Look first at the only tryptophan in this site, a broad aromatic side chain in a loop, right after an arginine. It belongs to our target, a bacterial PIN domain-containing protein, and the rest of the site is mostly helix and loop. Our binder is an antibody Fv. Nothing here has been tested at the bench: structures and effects on binding all come from a model.

Here is the target: MSKYQIVVDTNVFVTALRSQYGASYKLFSLIDKDIYQLNISVPLVLEYEAVAKRMIDKILLNEEEVDNILNFVIQNSNRWEIYYLWRPQLKDPCDDMVLELAITAACNYIVTYNINDFKGIEGFGIEAITPKAFLKLIGEL

And here is the starting antibody: VH: EVQLQQSGAELVKPGASVKLSCTASGFTITDHFMHWVKQRPEQGLEWIGRINAKDGETKYDPKFQGKATITADTSSNTAYLQLSSLTSEDTAVYYCARGGTSGYWGQGTTLTVSS VL: DIVLTQSQKFMSTSVGDRVSVTCKASQNIFFLLAWYQQKPGQSPKALIYSATNRHSGVPDRFTGSGSGTDFTLTISNVQSEDLAEYFCQQSLNHPYTFGGGTKLEIK

Predicted starting complex, target first:
């Protein structure tokens, strides 16, 4: 049984920290079920940390708890170093970081709320998908 | 069908080493983290460590650092637990498991350390 | 290390009863708690993952609840085959740790 290879965009990670009732939270609750594999890079983890801590007053966690959940994500992810990729020409340079990782890790999906930010990625064999649509795809919603 | 088949019971003397095996079928171990758990009747379940079989990265509980070595052989789809410098405290049932909380456990291997 | 405390080592009940097994974590572990059942002479079997989600094939009389530090496994309409030891386990951080277990006896 193939395991889905995914990258999760920062907006999904931070949204998961804002509410336990949403699709983003549900997605992360399944990390140990072995139906998908999360892929990360150092820049992505640094962005997760920076955005979560900048929004600390709007999420359910204090800074120590953010550190704890980041460690959990890291410990359950495949880590990748990005050496020699020309940056794809997406509108947002931060989205290029996510796409470069997804290409390097041979991912099936980029899970994001901002589908339109990833227009044109189909040539890499990668699909942008919302958390809700991904949960439906894997039979969890 | 996902299965984890563990090697048979071992009776060994103090000071020796032993290598326990866990062979996977129905999935490829390089796609998963493989865990080892120790169980003694009065001390309960203890997580020993895990390996990411894709790249060989391991993590251990500090109390098993130096005692346990987890390896994987991708060609035989098998994870291993080696225990060194055996003492009576190592007498236990040892389980392999896939993916932490995913619910796929081997049948266990009984290790008895006795002089 | 994250300590998980199951305050009741033994519980006794009757067929048809409702029982609750508790697990308390030494720090916030969010939803990252699993429940296992181990029948005598068998390997552990996963019941609940991520605090509340039943693993495939687990009867719906098993219900997980809680988050943060306080977690509960509830068995409704207890059956004779529920004679087992029940363990909680956290997966927030290495080393993963288990509760001490709660042995459920059916009288």
């Amino acid at each position: 049984m193939s395991k889905y290879q995914i990258v999760v965009d920062t907006n999904v990670f931070v949204t998961a920290l804002r509410s336990q009732y949403g699709a983003s939270y549900k997605l992360f609750s399944l990390i140990d079920k072995d139906i998908y594999q999360l892929n990360i890079s150092v820049p992505l983890v640094l962005e997760y940390e920076a955005v979560a801590k900048r929004m600390i007053d709007k999420i359910l966690l204090n800074e120590e708890e953010v550190d704890n959940i980041l460690n959990f994500v890291i410990q359950n992810s495949n880590r990748w170093e990005i050496y020699y990729l020309w940056r794809p020409q997406l509108k947002d340079p931060c989205d290029d970081m996510v796409l470069e990782l997804a290409i390097t890790a041979a991912c099936n999906y980029i899970v994001t709320y901002n589908i339109n930010d990833f227009k044109g990625i189909e040539g890499f064999g990668i699909e942008a998908i919302t958390p809700k649509a991904f949960l439906k795809l894997i039979g969890e919603l | 069908e996902v299965q984890l088949q563990q090697s048979g019971a071992e009776l060994v003397k103090p000071g020796a080493s032993v290598k326990l095996s866990c062979t996977a079928s129905g999935f490829t171990i390089t796609d998963h983290f493989m865990h080892w758990v120790k169980q003694r009747p009065e001390q309960g379940l203890e997580w020993i460590g895990r390996i990411n079989a894709k790249d060989g990265e391991t993590k251990y509980d500090p109390k098993f650092q130096g005692k346990a070595t987890i390896t994987a052989d991708t060609s035989s789809n098998t994870a291993y637990l080696q225990l060194s410098s055996l003492t009576s405290e190592d007498t236990a049932v040892y389980y392999c498991a896939r993916g932490g909380t995913s619910g796929y456990w081997g049948q266990g291997t009984t290790l008895t350390v006795s002089s | 290390d994250i300590v998980l405390t199951q305050s009741q080592k033994f519980m006794s009940t009757s067929v048809g009863d409702r029982v609750s097994v508790t697990c308390k974590a030494s720090q916030n572990i969010f939803f990252l708690l699993a429940w296992y059942q181990q029948k005598p002479g068998q390997s552990p079997k996963a019941l609940i993952y991520s605090a509340t989600n039943r693993h495939s094939g687990v009867p719906d009389r098993f219900t997980g609840s809680g988050s943060g530090t306080d977690f509960t496994l509830t068995i409704s309409n207890v059956q004779s085959e529920d004679l087992a030891e029940y363990f909680c386990q956290q997966s927030l951080n290495h080393p993963y740790t288990f509760g001490g277990g709660t042995k459920l006896e059916i009288k």

Numbering runs sequentially along each chain. At the outset, the light chain lies against the target's helices, while the heavy chain mainly meets its loops. A script picks the substitutions, and each candidate is built on the best design so far, which we call the baseline.

## Candidate 1: light-chain loops

Light-chain F30R, L92D, N93R and Y96F together make predicted binding much weaker. In the baseline, F30 rests on target L61, E65 and I69, L92 lies against target N68, and N93 hydrogen-bonds to target Q75; Y96 only grazes target N76. The candidate has no reliable pose. Putting charges in place of hydrophobic packing is a plausible cost, but we cannot single out one substitution.

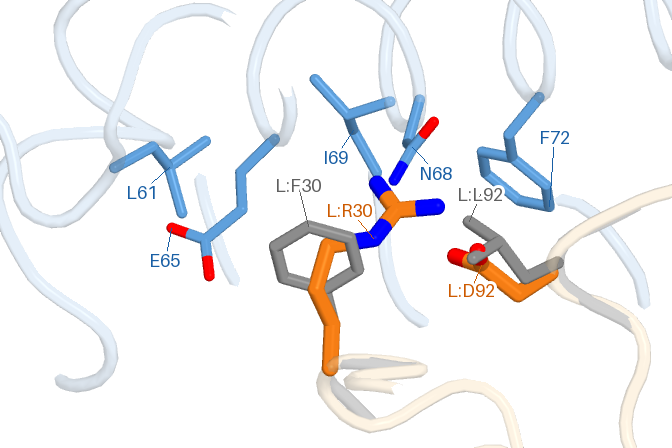
Light-chain F30R and L92D are overlaid on the earlier pose near target L61, E65, N68 and I69, with old side chains gray, new ones orange and target residues blue. Only one of the repeated predictions is pictured each time, with dashes for its possible hydrogen bonds; a bond that most other predictions lack is treated as absent in the text.

## Candidate 2: a pair of lysines

The binder bearing heavy-chain T101K and light-chain S91K is predicted to underperform the baseline. Both original residues meet target D32, T101 by packing and S91 through a hydrogen bond. Lysine sounds attractive beside an aspartate, yet the model cannot place this antibody with confidence. Perhaps two long, charged side chains crowd the spot.

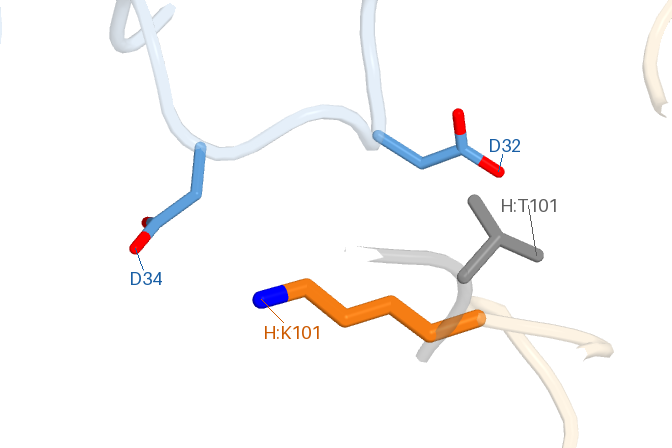
Heavy-chain T101K is shown with target D32 and D34.

## Candidate 3: heavy-chain position 101

The heavy-chain T101A variant is predicted to bind the target worse. Alanine drops the hydroxyl and methyl groups of the threonine that sits against target D32. With no dependable pose to inspect, we can only infer that threonine helps in these surroundings.

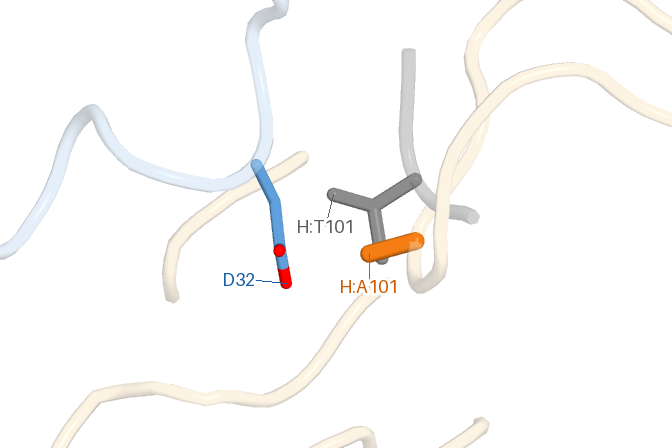
Heavy-chain T101A is laid onto the earlier pose beside target D32.

## Candidate 4: light-chain position 96

Once light-chain Y96R is made, the modelled interaction with the target is strengthened. Where tyrosine only brushed target N76, arginine hydrogen-bonds to it and forms a salt bridge with target D32. Heavy-chain R50 also gains a hydrogen bond to the backbone of target Q75. Arginine's reach and positive charge seem to suit the acidic neighbour, and this becomes our baseline.

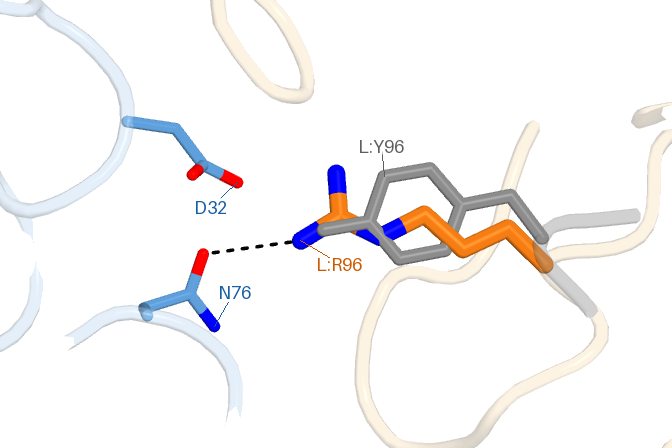
Light-chain Y96R is shown with target D32 and N76.

## Candidate 5: heavy-chain arginines

Heavy-chain R50F and R98T make computed binding far weaker. R50 was bonding to the backbone of target Q75, and R98 formed a salt bridge with target D34. Phenylalanine cannot donate that hydrogen bond, and threonine has no charge. No trustworthy pose emerges, and either loss could be responsible.

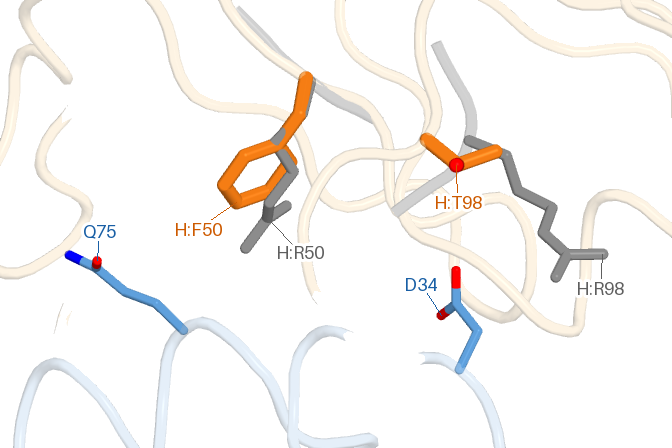
Heavy-chain R50F and R98T are overlaid on the earlier pose with target D34 and Q75.

## Candidate 6: across the light chain

The binder bearing light-chain L32A, N53T, H94F and R96Y performs like the baseline in the prediction. Alanine gives up most of leucine's contact with target F72, threonine stays peripheral near target K26, and phenylalanine lies on target Q75 as histidine did. Tyrosine loses the bonds to target D32 and N76.

Elsewhere, light-chain F31 picks up target F72 and light-chain S67 bonds to target Q20, while light-chain Y49 leaves target L30. Gains may be offsetting losses. We keep the baseline.

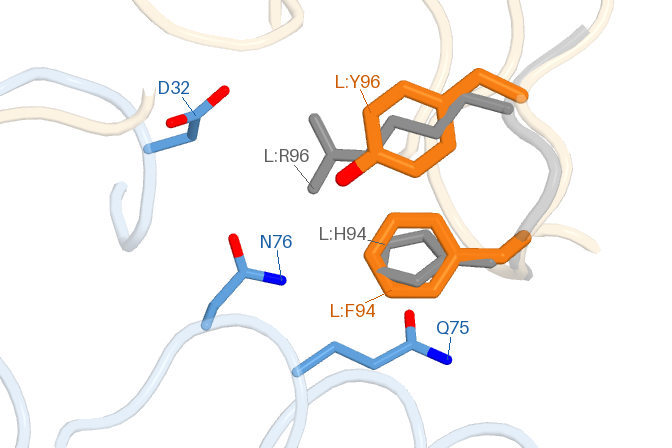
Light-chain H94F and R96Y are shown with target D32, Q75 and N76.

## Candidate 7: light-chain positions 50 and 92

The variant with light-chain S50G and L92Y is expected to bind far worse. S50 nestles against target S29 and hydrogen-bonds to its backbone, while L92 contacts target N68. Glycine removes the hydroxyl, and tyrosine adds bulk against a helix. Either might hurt, but the pose is too uncertain to tell.

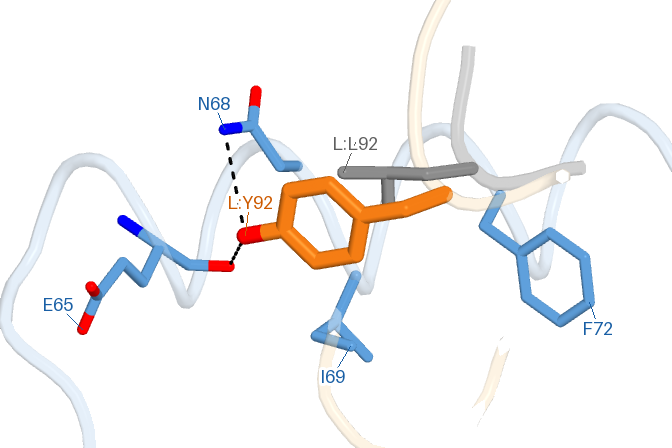
Light-chain L92Y is shown near target E65, N68, I69 and F72.

## Candidate 8: light-chain positions 32 and 94

Once light-chain L32K and H94Y are made, the predicted interaction is severely undermined. L32 was leaning on target F72, and H94 on target Q75. The model finds no convincing placement, and the old contacts do not tell us why. Both positions changed in candidate 6 without a net penalty, so these particular replacements may be the problem.

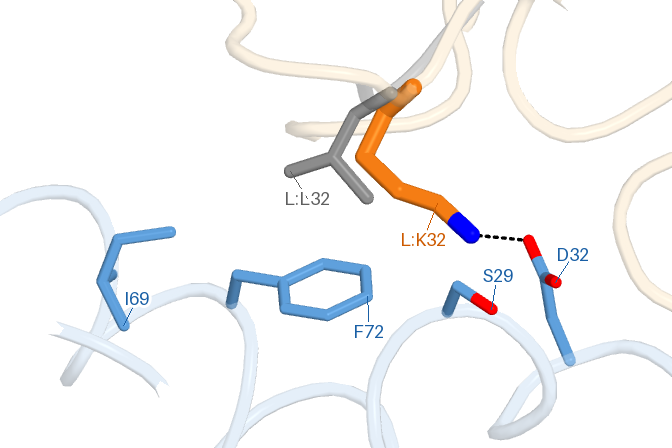
Light-chain L32K is shown near target S29, D32, I69 and F72.

## Candidate 9: heavy-chain positions 50 and 99

Heavy-chain R50W and G99V make modelled binding much weaker. Tryptophan puts a rigid ring where arginine reached the backbone of target Q75. G99 hardly touches target D34, but a branched valine could strain its loop. Without a secure pose, both explanations remain guesses.

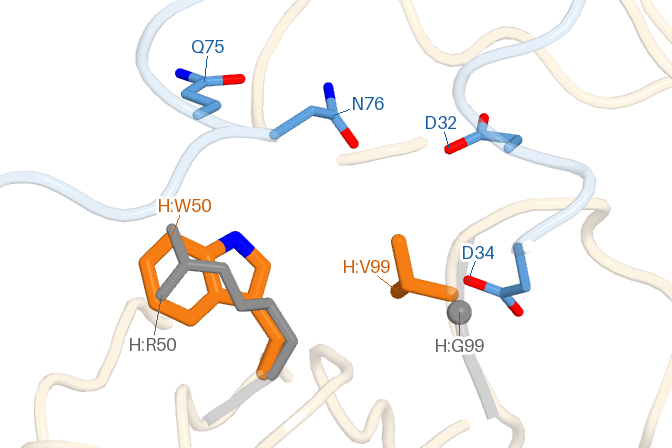
Heavy-chain R50W and G99V are laid onto the earlier pose near target D32, D34, Q75 and N76.

## Candidate 10: the first heavy-chain loop

The binder bearing heavy-chain H32D and F33Q is predicted to fall far short of the baseline. H32 sits against target K3 and D34, and F33 covers target Q75 and N76. The new pose is unresolved. We might suspect that aspartate repels target D34, or that glutamine fails to replace the aromatic surface.

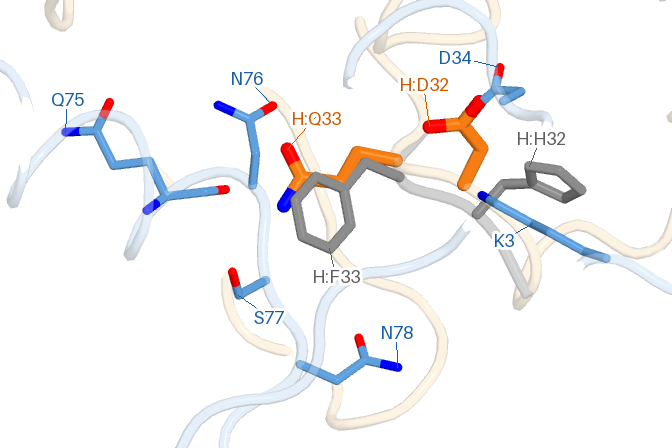
Heavy-chain H32D and F33Q are overlaid on the earlier pose near target K3, D34, Q75 and N76.

## Candidate 11: both chains

The variant with heavy-chain K54R and T101A and light-chain L32E and S91R is predicted to bind the target better. Here is our tryptophan: K54 rested on target W80, and arginine keeps that contact while also meeting target N78 and hydrogen-bonding to the backbone of target R79. A101 still touches target D32 and adds a backbone-to-backbone hydrogen bond with it.

In the light chain, E32 stays on target F72 but brings a like charge close to target D32. R91, like the serine, only skims those residues. N93 gains a bond to the backbone of target N68, and H94 bonds through its own backbone to target Q75. Meanwhile R96 loses its salt bridge, and Y49 and S50 lose packing on target L30 and S29.

All four substitutions enter the baseline. Notice that T101A was unfavorable alone; either its setting now differs or its companions outweigh it.

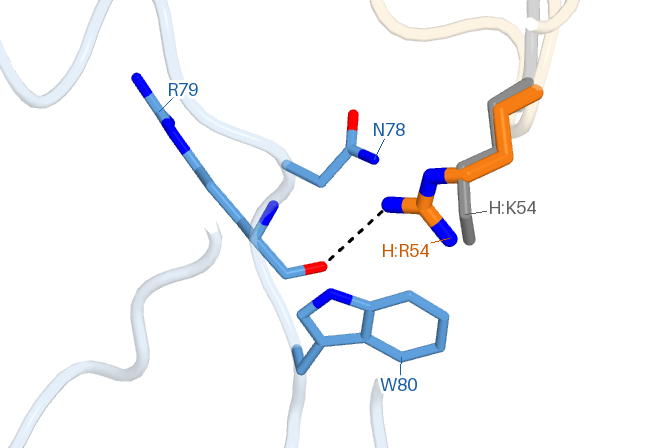
Heavy-chain K54R is shown with target N78, R79 and W80.

## Candidate 12: heavy-chain position 54

Once heavy-chain R54K is made, the computed interaction is undermined. Lysine still lies on target N78 and W80, but the bond to the backbone of target R79 disappears. Light-chain N93 also loses its bond to target N68, although heavy-chain F33 gains contact with target Q75. This reversal isolates position 54: the charge is unchanged, so arginine's advantage probably lies in its flat, hydrogen-bonding guanidinium group. We keep arginine.

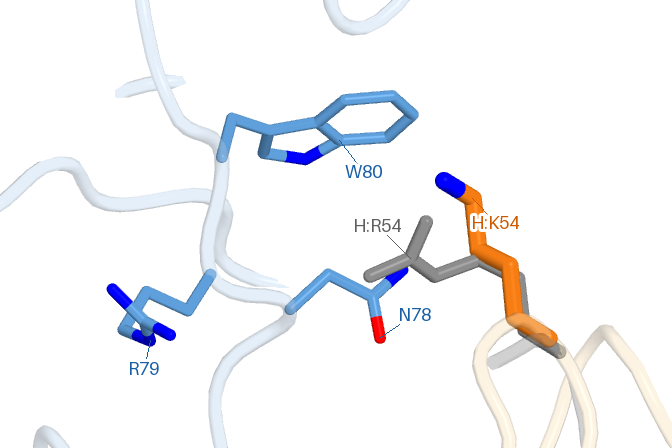
Heavy-chain R54K is shown with target N78, R79 and W80.

## Candidate 13: a histidine and a phenylalanine

Heavy-chain H32R and light-chain F30L make predicted binding far weaker. Arginine could pair with target D34, but the histidine it replaces also touches the positive target K3. Leucine offers less surface than phenylalanine to target L61, E65 and I69. The model settles on no firm pose, so we cannot separate these possibilities.

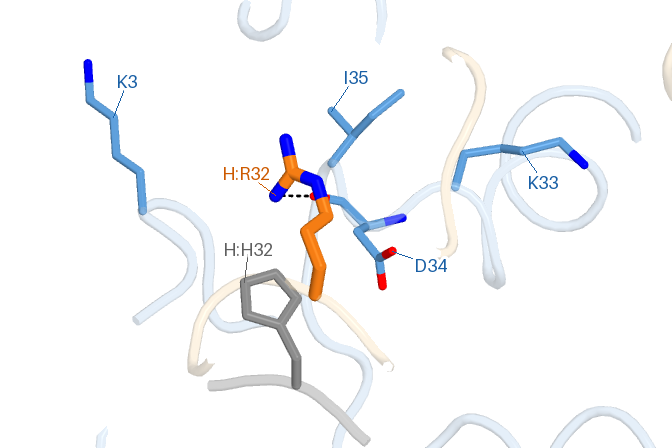
Heavy-chain H32R is shown near target K3, K33, D34 and I35.

## Candidate 14: the third light-chain loop

The binder bearing light-chain N93Q and R96Y is predicted to outperform the baseline. Glutamine gives up the bond to the backbone of target N68 and only grazes that residue and target Q75. R96 had already lost its salt bridge, and tyrosine likewise makes just glancing contact, with target Q75 and N76. Heavy-chain H32 gains a hydrogen bond to target D34, but the local contacts do not explain the improvement. Both substitutions go forward.

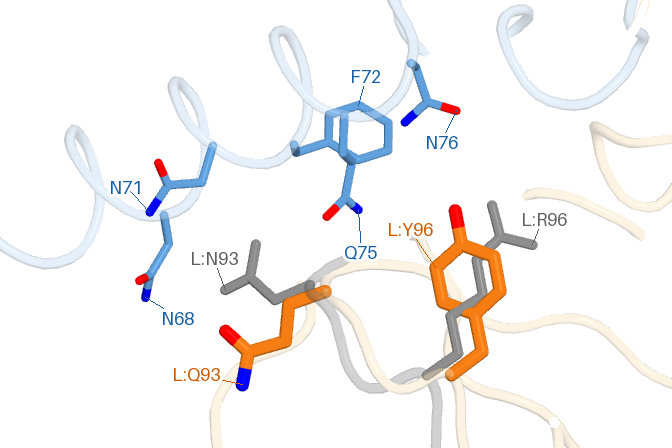
Light-chain N93Q and R96Y are shown near target N68, Q75 and N76.

## Candidate 15: heavy-chain positions 33 and 98

The variant with heavy-chain F33Y and R98H is expected to bind much worse. Tyrosine trades packing on target N76 for a hydrogen bond to the backbone of target Q75, which heavy-chain R50 loses. Histidine scarcely reaches target D34, so that salt bridge goes. Heavy-chain R54 also lets go of target N78 and R79, while light-chain F31 gains target F72. The heavy chain's polar network appears to loosen, though we cannot blame either substitution alone.

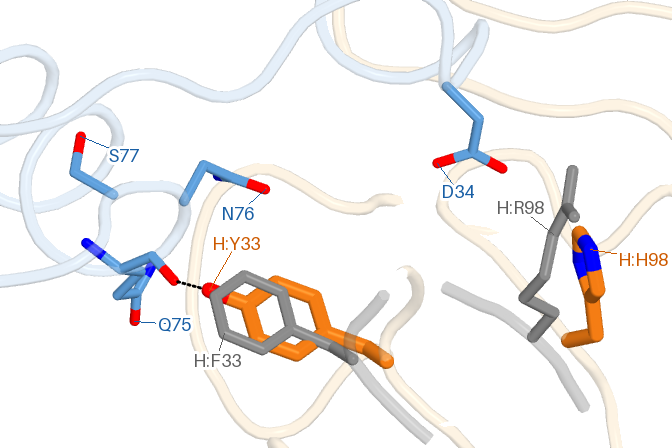
Heavy-chain F33Y and R98H are shown with target D34, Q75, N76 and S77.

## What this target wants

Our best design is candidate 14, with a confidently modelled interface and far better predicted binding than the start. It carries heavy-chain K54R and T101A and light-chain L32E, S91R and N93Q.

Here is its sequence: VH: EVQLQQSGAELVKPGASVKLSCTASGFTITDHFMHWVKQRPEQGLEWIGRINARDGETKYDPKFQGKATITADTSSNTAYLQLSSLTSEDTAVYYCARGGASGYWGQGTTLTVSS VL: DIVLTQSQKFMSTSVGDRVSVTCKASQNIFFELAWYQQKPGQSPKALIYSATNRHSGVPDRFTGSGSGTDFTLTISNVQSEDLAEYFCQQRLQHPYTFGGGTKLEIK

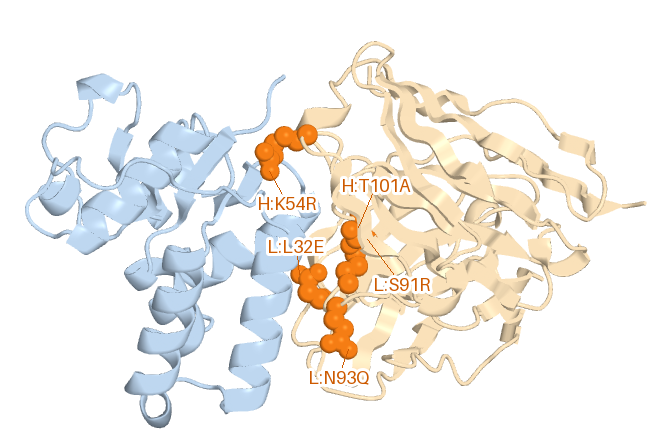
The final complex has the target in pale blue, the binder in pale orange and side chains that differ from the start as orange spheres.

On the heavy chain, the predictions favor arginine at 54, against target W80 and the backbone of target R79; that preference is tested directly. They also favor keeping R98 paired with target D34, R50 bonded to the backbone of target Q75, and the rings of H32 and F33, although those positions only ever change alongside others. Heavy-chain N52 and E57 supply untested polar partners for target N78 and R79.

On the light chain, the favored design lays aromatic F30, F31 and Y49 over the helical face, keeps small, polar S50 at target S29, and sets L92 against target F72. Target D32 seems to welcome a well-placed arginine: light-chain R96 supplies the salt bridge early on, and light-chain R91 does so in the final model, despite light-chain E32 nearby.

The predictions argue against combinations that strip out the heavy-chain arginines, replace light-chain F30, or put paired lysines beside target D32. They favor side chains whose shape and reach fit their neighbours, since the matching charge alone is not enough.